# Fitting a nanobody to a DUF2622 protein

The target, a DUF2622 domain-containing protein from an unclassified Janthinobacterium, presents helices and a strand where greasy side chains lie beside charged and polar ones. A binder has to cover the first kind without stranding the second away from water.

Target sequence: MAYFTTRVELHGASAADYTLLHEKMEAMGFTDTIVGDNGVRFKMSPGEYNFEGTATIEQVGLAAKAAATQTNRNWAVFVSEAVKRSWEGLQII

Starting nanobody: QVKLQESGGGLVQPGGSLRLSCASSVPISRFIFMGWYRQAPGKQRELVAGIFRNGITEYADSVKGRFTISRDDAKNTVFLQMNSLTTEDTAVYYCNALSGSGRTFSFYWGQGTQVTVSS

Computed backbone of the complex, before any changes:
């Protein structure tokens, strides 16, 4: 089980483009939420996505690029595999 | 079930050309990415060339200008045209496809085809 934080930036994009990105990221198994140790769910920062699974960082990166490509916008994708994650100030949902 | 079958590998002299084919048992329009990876003995598998559903392509720096990836949706096939081959291109070449829906993604791999560049 590995944990990944992925940031996707779309260039020259509208709010509608980011909505489409979210749909395509969800289809690939990314979420825009993260669950704390006590079971509380938080909204991740804009453009950040959570992935938890047995995939390699290379597979997660390709999946994120594939999702971003479907928006037909230029993009940047940054993937980190995490040992730990810590957060403050995220919205509870 | 998805099956990918490579063909077109073999022995070729330096400077020669080969064309690899990857036939899919399902329409390739289902995949958001298809690509070719290669693995030489003692090395990690690496992406050689890829093509996204929208037609965007990617190439490893070592093959740019020599290799061309293309797709034929009517034949459910992706091709890799390999020109100006060198001994450094010797490897097993694997076809790969990526799909994503239902809140998951899946990678599919062919069994590989050997390419050997030798005098």
């Amino acid at each position: 089980m590995a944990y990944f934080t992925t940031r996707v930036e779309l260039h020259g994009a509208s709010a509608a483009d980011y909505t489409l990105l979210h749909e395509k990221m969800e289809a690939m198994g990314f979420t825009d939420t993260i669950v704390g140790d006590n079971g509380v769910r938080f909204k991740m920062s804009p453009g950040e996505y959570n992935f938890e699974g047995t995939a390699t960082i290379e597979q997660v990166g390709l999946a994120a690029k594939a999702a971003a490509t479907q928006t037909n916008r230029n993009w940047a994708v940054f993937v980190s595999e995490a040992v730990k994650r810590s957060w403050e100030g995220l919205q509870i949902i | 079930q998805v099956k990918l079958q490579e063909s077109g590998g073999g022995l070729v002299q330096p400077g020669g050309s080969l064309r690899l084919s990857c036939a899919s048992s399902v329409p390739i329009s289902r995949f958001i990415f298809m690509g070719w990876y290669r693995q030489a003995p003692g090395k990690q598998r690496e992406l050689v060339a890829g093509i996204f559903r929208n037609g965007i392509t990617e190439y490893a720096d070592s093959v740019k200008g020599r290799f061309t990836i293309s797709r034929d949706d009517a034949k459910n096939t992706v091709f890799l045209q390999m020109n100006s081959l060198t001994t450094e291109d010797t490897a097993v070449y694997y076809c790969n496809a990526l799909s994503g829906s239902g809140r998951t993604f899946s990678f599919y791999w062919g069994q590989g085809t050997q390419v050997t560049v030798s005098s």

Every structure and outcome here is predicted by computer, and none is measured. Numbering runs sequentially along each chain, without an antibody scheme. Each variant is made from, and compared with, the best design so far, called the working design.

## F105W

The binder's F105, in CDR3, rests against target M28, F51, Q59 and A63. True or false: F105W strengthens predicted binding?

Result: False; predicted binding weakens. W105 keeps those neighbours, adds target V60 and hydrogen-bonds to the target M28 backbone. CDR2 gains contacts, but binder L98, S101 and R103 lose some, including a salt bridge to target E26. The larger ring may displace the loop.

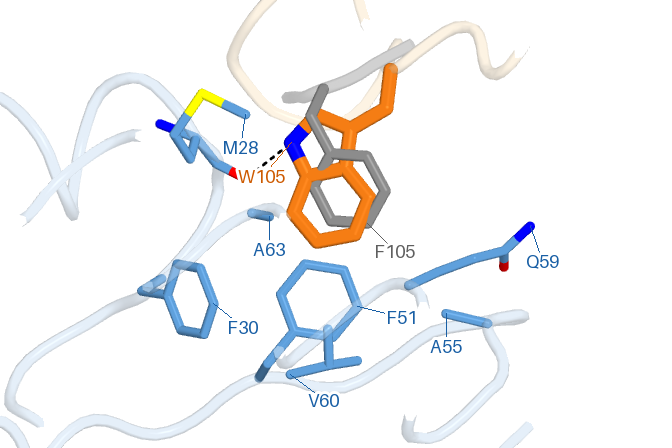
F105W near target M28, F51 and Q59, with the old side chain gray, the new one orange and target residues blue. In every panel, a dashed line is a polar contact in that particular model; the discussion ignores those that don't recur across predictions.

## F52K + S101T

Binder F52, in CDR2, covers target L62, A66 and T69, while S101, in CDR3, makes a backbone hydrogen bond with target A27. What is the expected outcome of F52K + S101T?

Result: Probably much weaker binding, with no reliable placement on the target. Lysine near target K65 could be repelled, but neither change is tested alone.

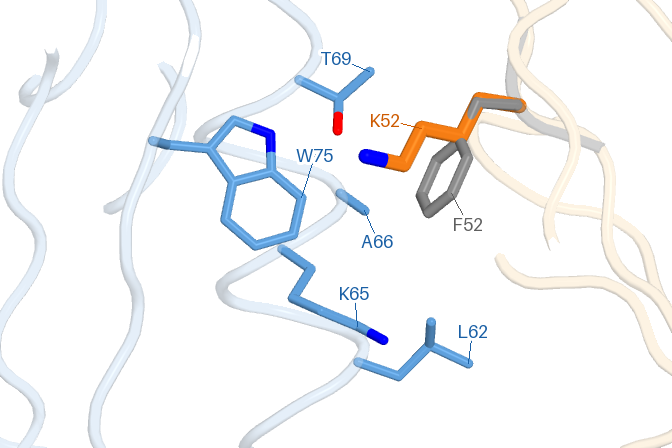
F52K laid onto the earlier pose, near target L62, K65, A66 and T69.

## F105Y

Binder F105 lies among target M28, F51, Q59 and A63. How does F105Y compare with the working design?

Result: It probably underperforms badly, and its position is uncertain. The added hydroxyl may be buried without a partner.

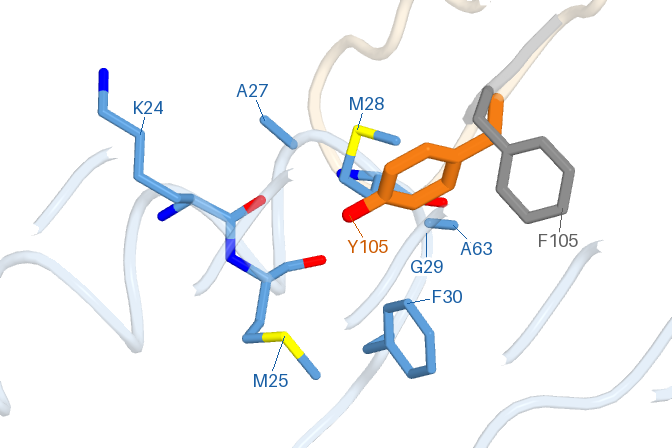
F105Y laid onto the earlier pose, near target A27, M28 and A63.

## F107Y

Binder F107, in CDR3, leans on target Q59 and L62. Would F107Y make a stronger or weaker candidate?

Result: Far weaker, the prediction suggests, with no dependable pose. The contacts do not reveal why one hydroxyl costs so much.

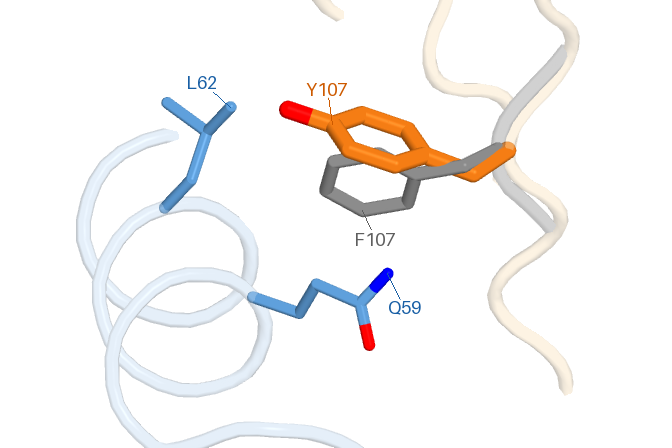
F107Y laid onto the earlier pose, beside target Q59 and L62.

## F105I + F107Y

These two binder phenylalanines share target Q59, with F105 also reaching M28, F51 and A63, and F107 reaching L62. True or false: F105I + F107Y strengthens predicted binding?

Result: False; predicted binding falls sharply and the pose is unresolved. F107Y does this alone, so little is learned about isoleucine.

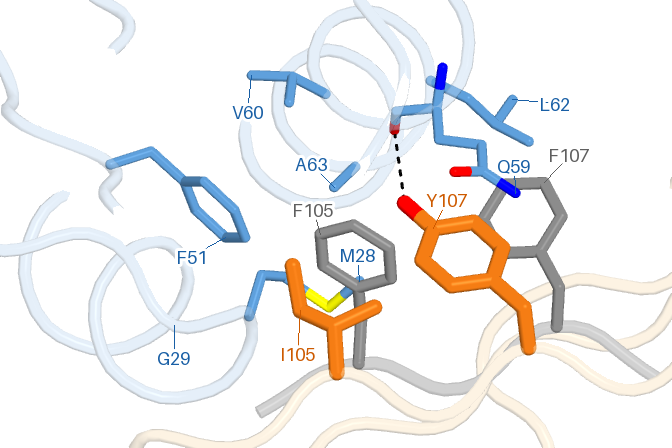
F105I + F107Y with target M28, F51, Q59 and L62.

## L98V

Binder L98, in CDR3, touches target M28 and L62. What is the expected outcome of L98V?

Result: Probably greatly diminished binding, without a trustworthy pose. Valine is also nonpolar, but may be too short to span these residues.

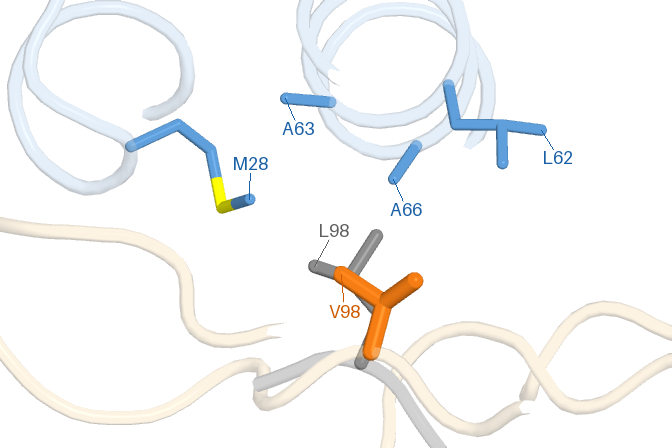
L98V near target M28, L62 and A63.

## F52Y + S106T

Binder F52 meets target L62, A66 and T69, whereas S106, in CDR3, has no lasting contact. How does F52Y + S106T compare with the working design?

Result: It probably does better, and both changes carry forward. Y52 keeps target A66 and T69 but leaves L62, and T106 makes no lasting contact either. The contacts neither explain the gain nor assign it to one change.

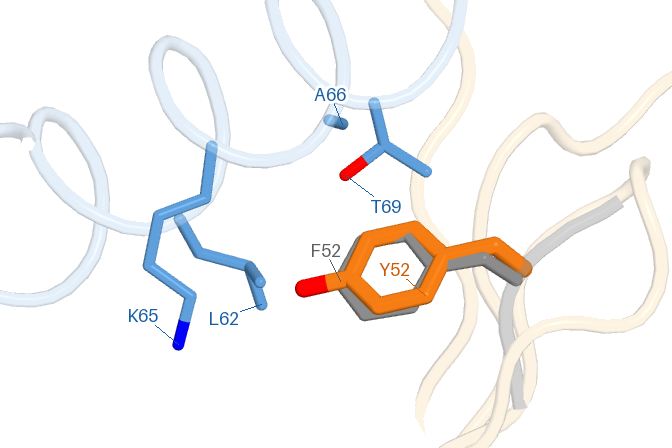
F52Y beside target L62, K65, A66 and T69.

## L98K + G102Y

In the binder's CDR3, L98 sits against target M28 and L62, and G102 grazes target A27. Would L98K + G102Y make a stronger or weaker candidate?

Result: Much weaker in the prediction, which finds no convincing pose. A charge on a greasy patch could be responsible, as could the loss of a flexible glycine.

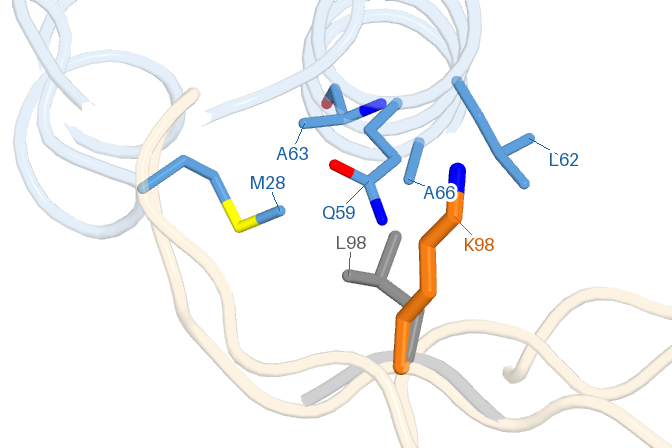
L98K laid onto the earlier pose, near target M28, Q59 and L62.

## G100L

Binder G100, in CDR3, only brushes target A27 and M28. True or false: G100L strengthens predicted binding?

Result: True; predicted binding improves greatly, and this becomes the working design. L100 settles against target M28, and binder N54 gains contact with target Q70. Leucine likely buries a methionine surface that glycine, lacking a side chain, cannot cover.

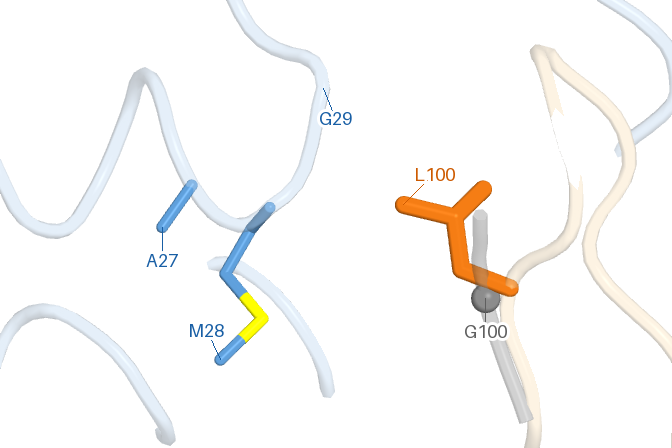
G100L near target A27, M28 and G29, with the old binder laid onto the new pose.

## N54S + L100R

Binder N54, in CDR2, touches target Q70, and L100 covers target M28. What is the expected outcome of N54S + L100R?

Result: Probably a large loss of binding, with no secure placement. Charged arginine seems a poor partner for methionine, though this variant cannot separate the two changes.

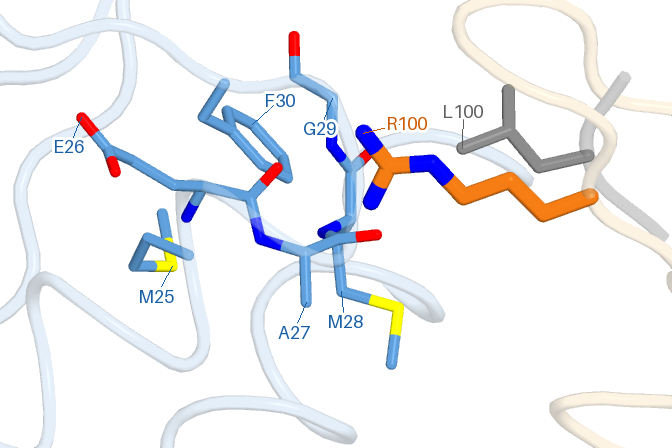
L100R laid onto the earlier pose, near target E26, A27 and M28.

## N54S + S101R

Binder N54 rests on target Q70, while S101 now has no steady partner. How does N54S + S101R compare with the working design?

Result: It probably performs about equally, and is not adopted. S54 just skims target T69 and Q70, and R101 finds no steady partner. Serine's apparent tolerance here points to L100R as the cause of the previous loss.

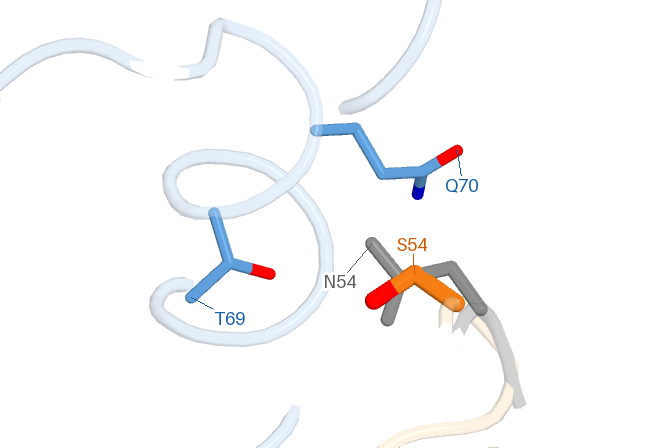
N54S beside target T69 and Q70.

## S101R + F105L

Binder S101 remains unengaged. F105 by now sits among target F51, A55, Q59, V60 and A63, with a backbone hydrogen bond to target T54. Would S101R + F105L make a stronger or weaker candidate?

Result: Stronger, the prediction suggests, and both changes join the working design. L105 keeps all those contacts, R101 has no steady ones, and binder I32 gains target A63. The smaller leucine may allow a closer fit, but it is not tested alone.

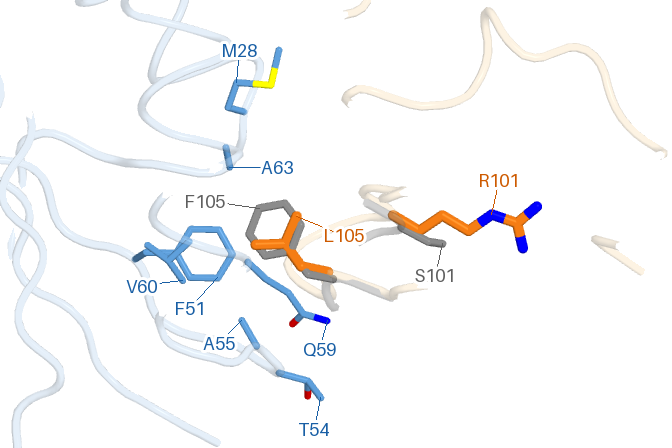
F105L + S101R with target F51, T54, Q59, V60 and A63.

## L105H

Binder L105 occupies the pocket formed by target F51, A55, Q59, V60 and A63. True or false: L105H strengthens predicted binding?

Result: False; predicted binding drops steeply, and the binder sits differently. H105 touches target G29 and F51 and makes backbone hydrogen bonds with target E52 and T54, but loses the helix. The polar ring probably suits this largely nonpolar pocket poorly.

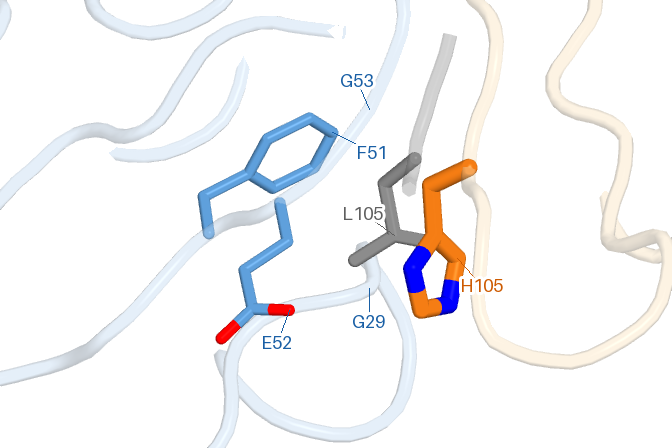
L105H near target G29, F51 and E52, with the old binder laid onto the new pose.

## T104F + F107D

In the binder's CDR3, T104 touches target T54, and F107 now covers target E58, Q59 and L62. What is the expected outcome of T104F + F107D?

Result: Probably much poorer binding. F104 still meets target T54, but D107 has only a hydrogen bond to target Q59, and the binder's framework residue Y37 loses its hold on target E58. Aspartate plausibly uncovers L62 and repels that glutamate, although T104F may contribute.

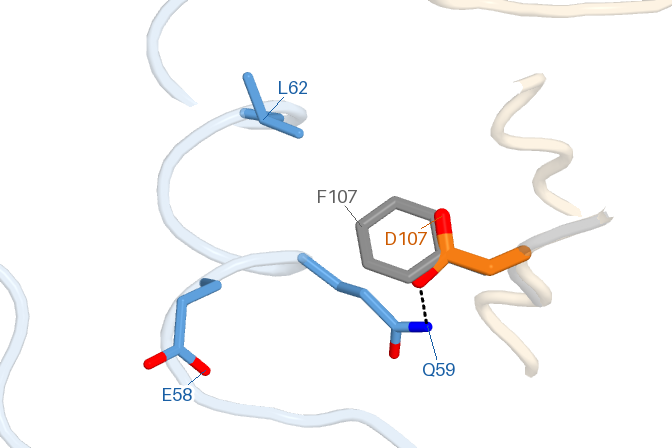
F107D beside target E58, Q59 and L62.

## R103W

Binder R103, in CDR3, now makes a backbone hydrogen bond with target T54. How does R103W compare with the working design?

Result: It probably falls far behind, with no well-defined pose. A backbone contact does not explain this side-chain preference, though the bulky ring might disturb the loop.

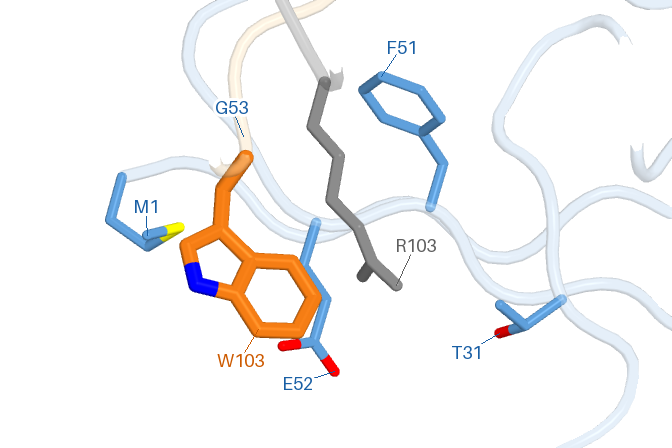
R103W near target T31, F51 and E52.

## L98R

Binder L98 now lies against target Q59 and L62. Would L98R make a stronger or weaker candidate?

Result: Far weaker by prediction, with no credible placement. Arginine likely brings too much length and charge to a spot that leucine fits.

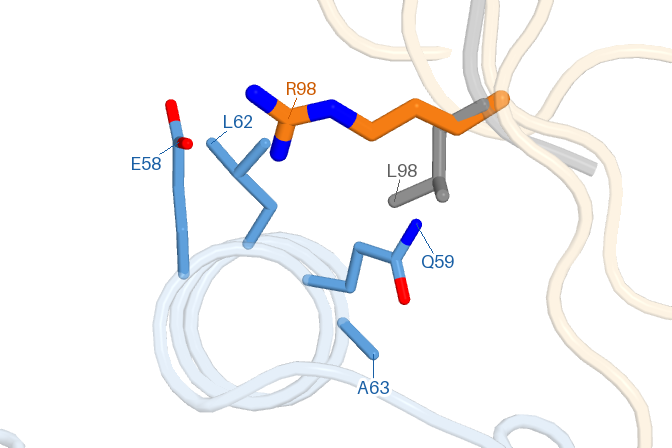
L98R laid onto the earlier pose, near target E58, Q59 and L62.

## L98V

Binder L98 touches target Q59 and L62, rather than M28 and L62 as in the earlier valine variant. True or false: L98V strengthens predicted binding in this setting?

Result: False; predicted binding is again much weaker and the pose uncertain. Leucine's reach seems to matter in both settings.

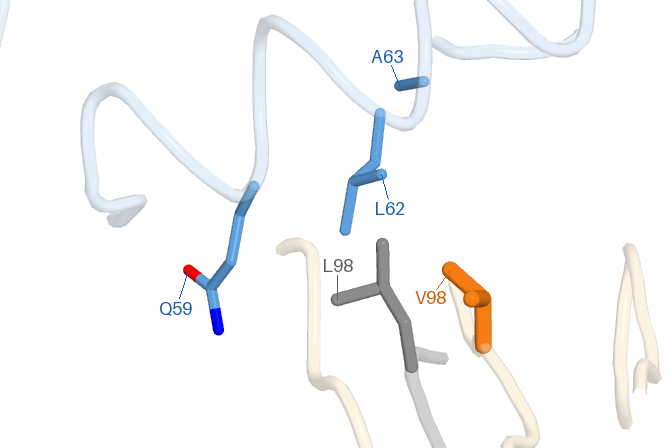
L98V near target Q59, L62 and A63.

## The final design

The best design carries F52Y + G100L + S101R + F105L + S106T. It is predicted to bind far better than the starting nanobody, with a confidently modelled interface.

Final sequence: QVKLQESGGGLVQPGGSLRLSCASSVPISRFIFMGWYRQAPGKQRELVAGIYRNGITEYADSVKGRFTISRDDAKNTVFLQMNSLTTEDTAVYYCNALSLRGRTLTFYWGQGTQVTVSS

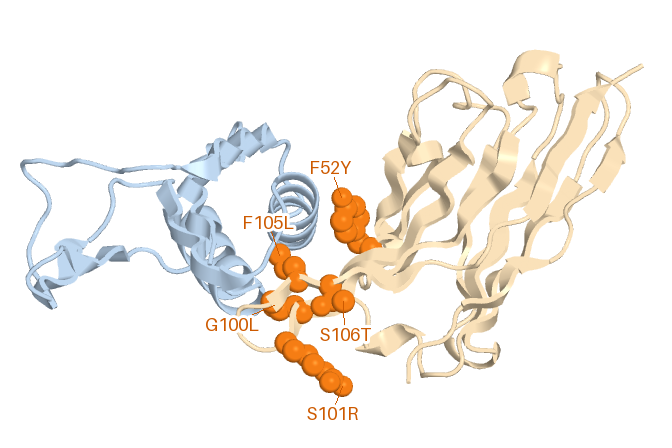
The whole final complex, with the target pale blue, the binder pale orange and the changed side chains as orange spheres.

## What this target wants

The predictions favor a nonpolar CDR3 core: leucine at binder position 98 against target Q59 and L62, leucine at 100 on target M28, and phenylalanine at 107 across target E58, Q59 and L62. At binder position 105, leucine or phenylalanine suits the pocket between target F51 and the helix. Binder I32 and F33 extend this cover over target M28, A63 and L62.

Around that core, the modelled binder pairs its backbone at 103 and 105 with target T54, hydrogen-bonds Y37 to target E58, and bridges its own E58 to target K65. An aromatic ring at binder position 52 lies over target A66. Binder positions 54 and 101 appear more forgiving.

The predictions argue against valine or arginine at binder position 98, tryptophan at 103, tryptophan, tyrosine or histidine at 105, and tyrosine at 107. Charges at 52, 100 and 107 also look unfavorable, although that evidence comes only from paired changes.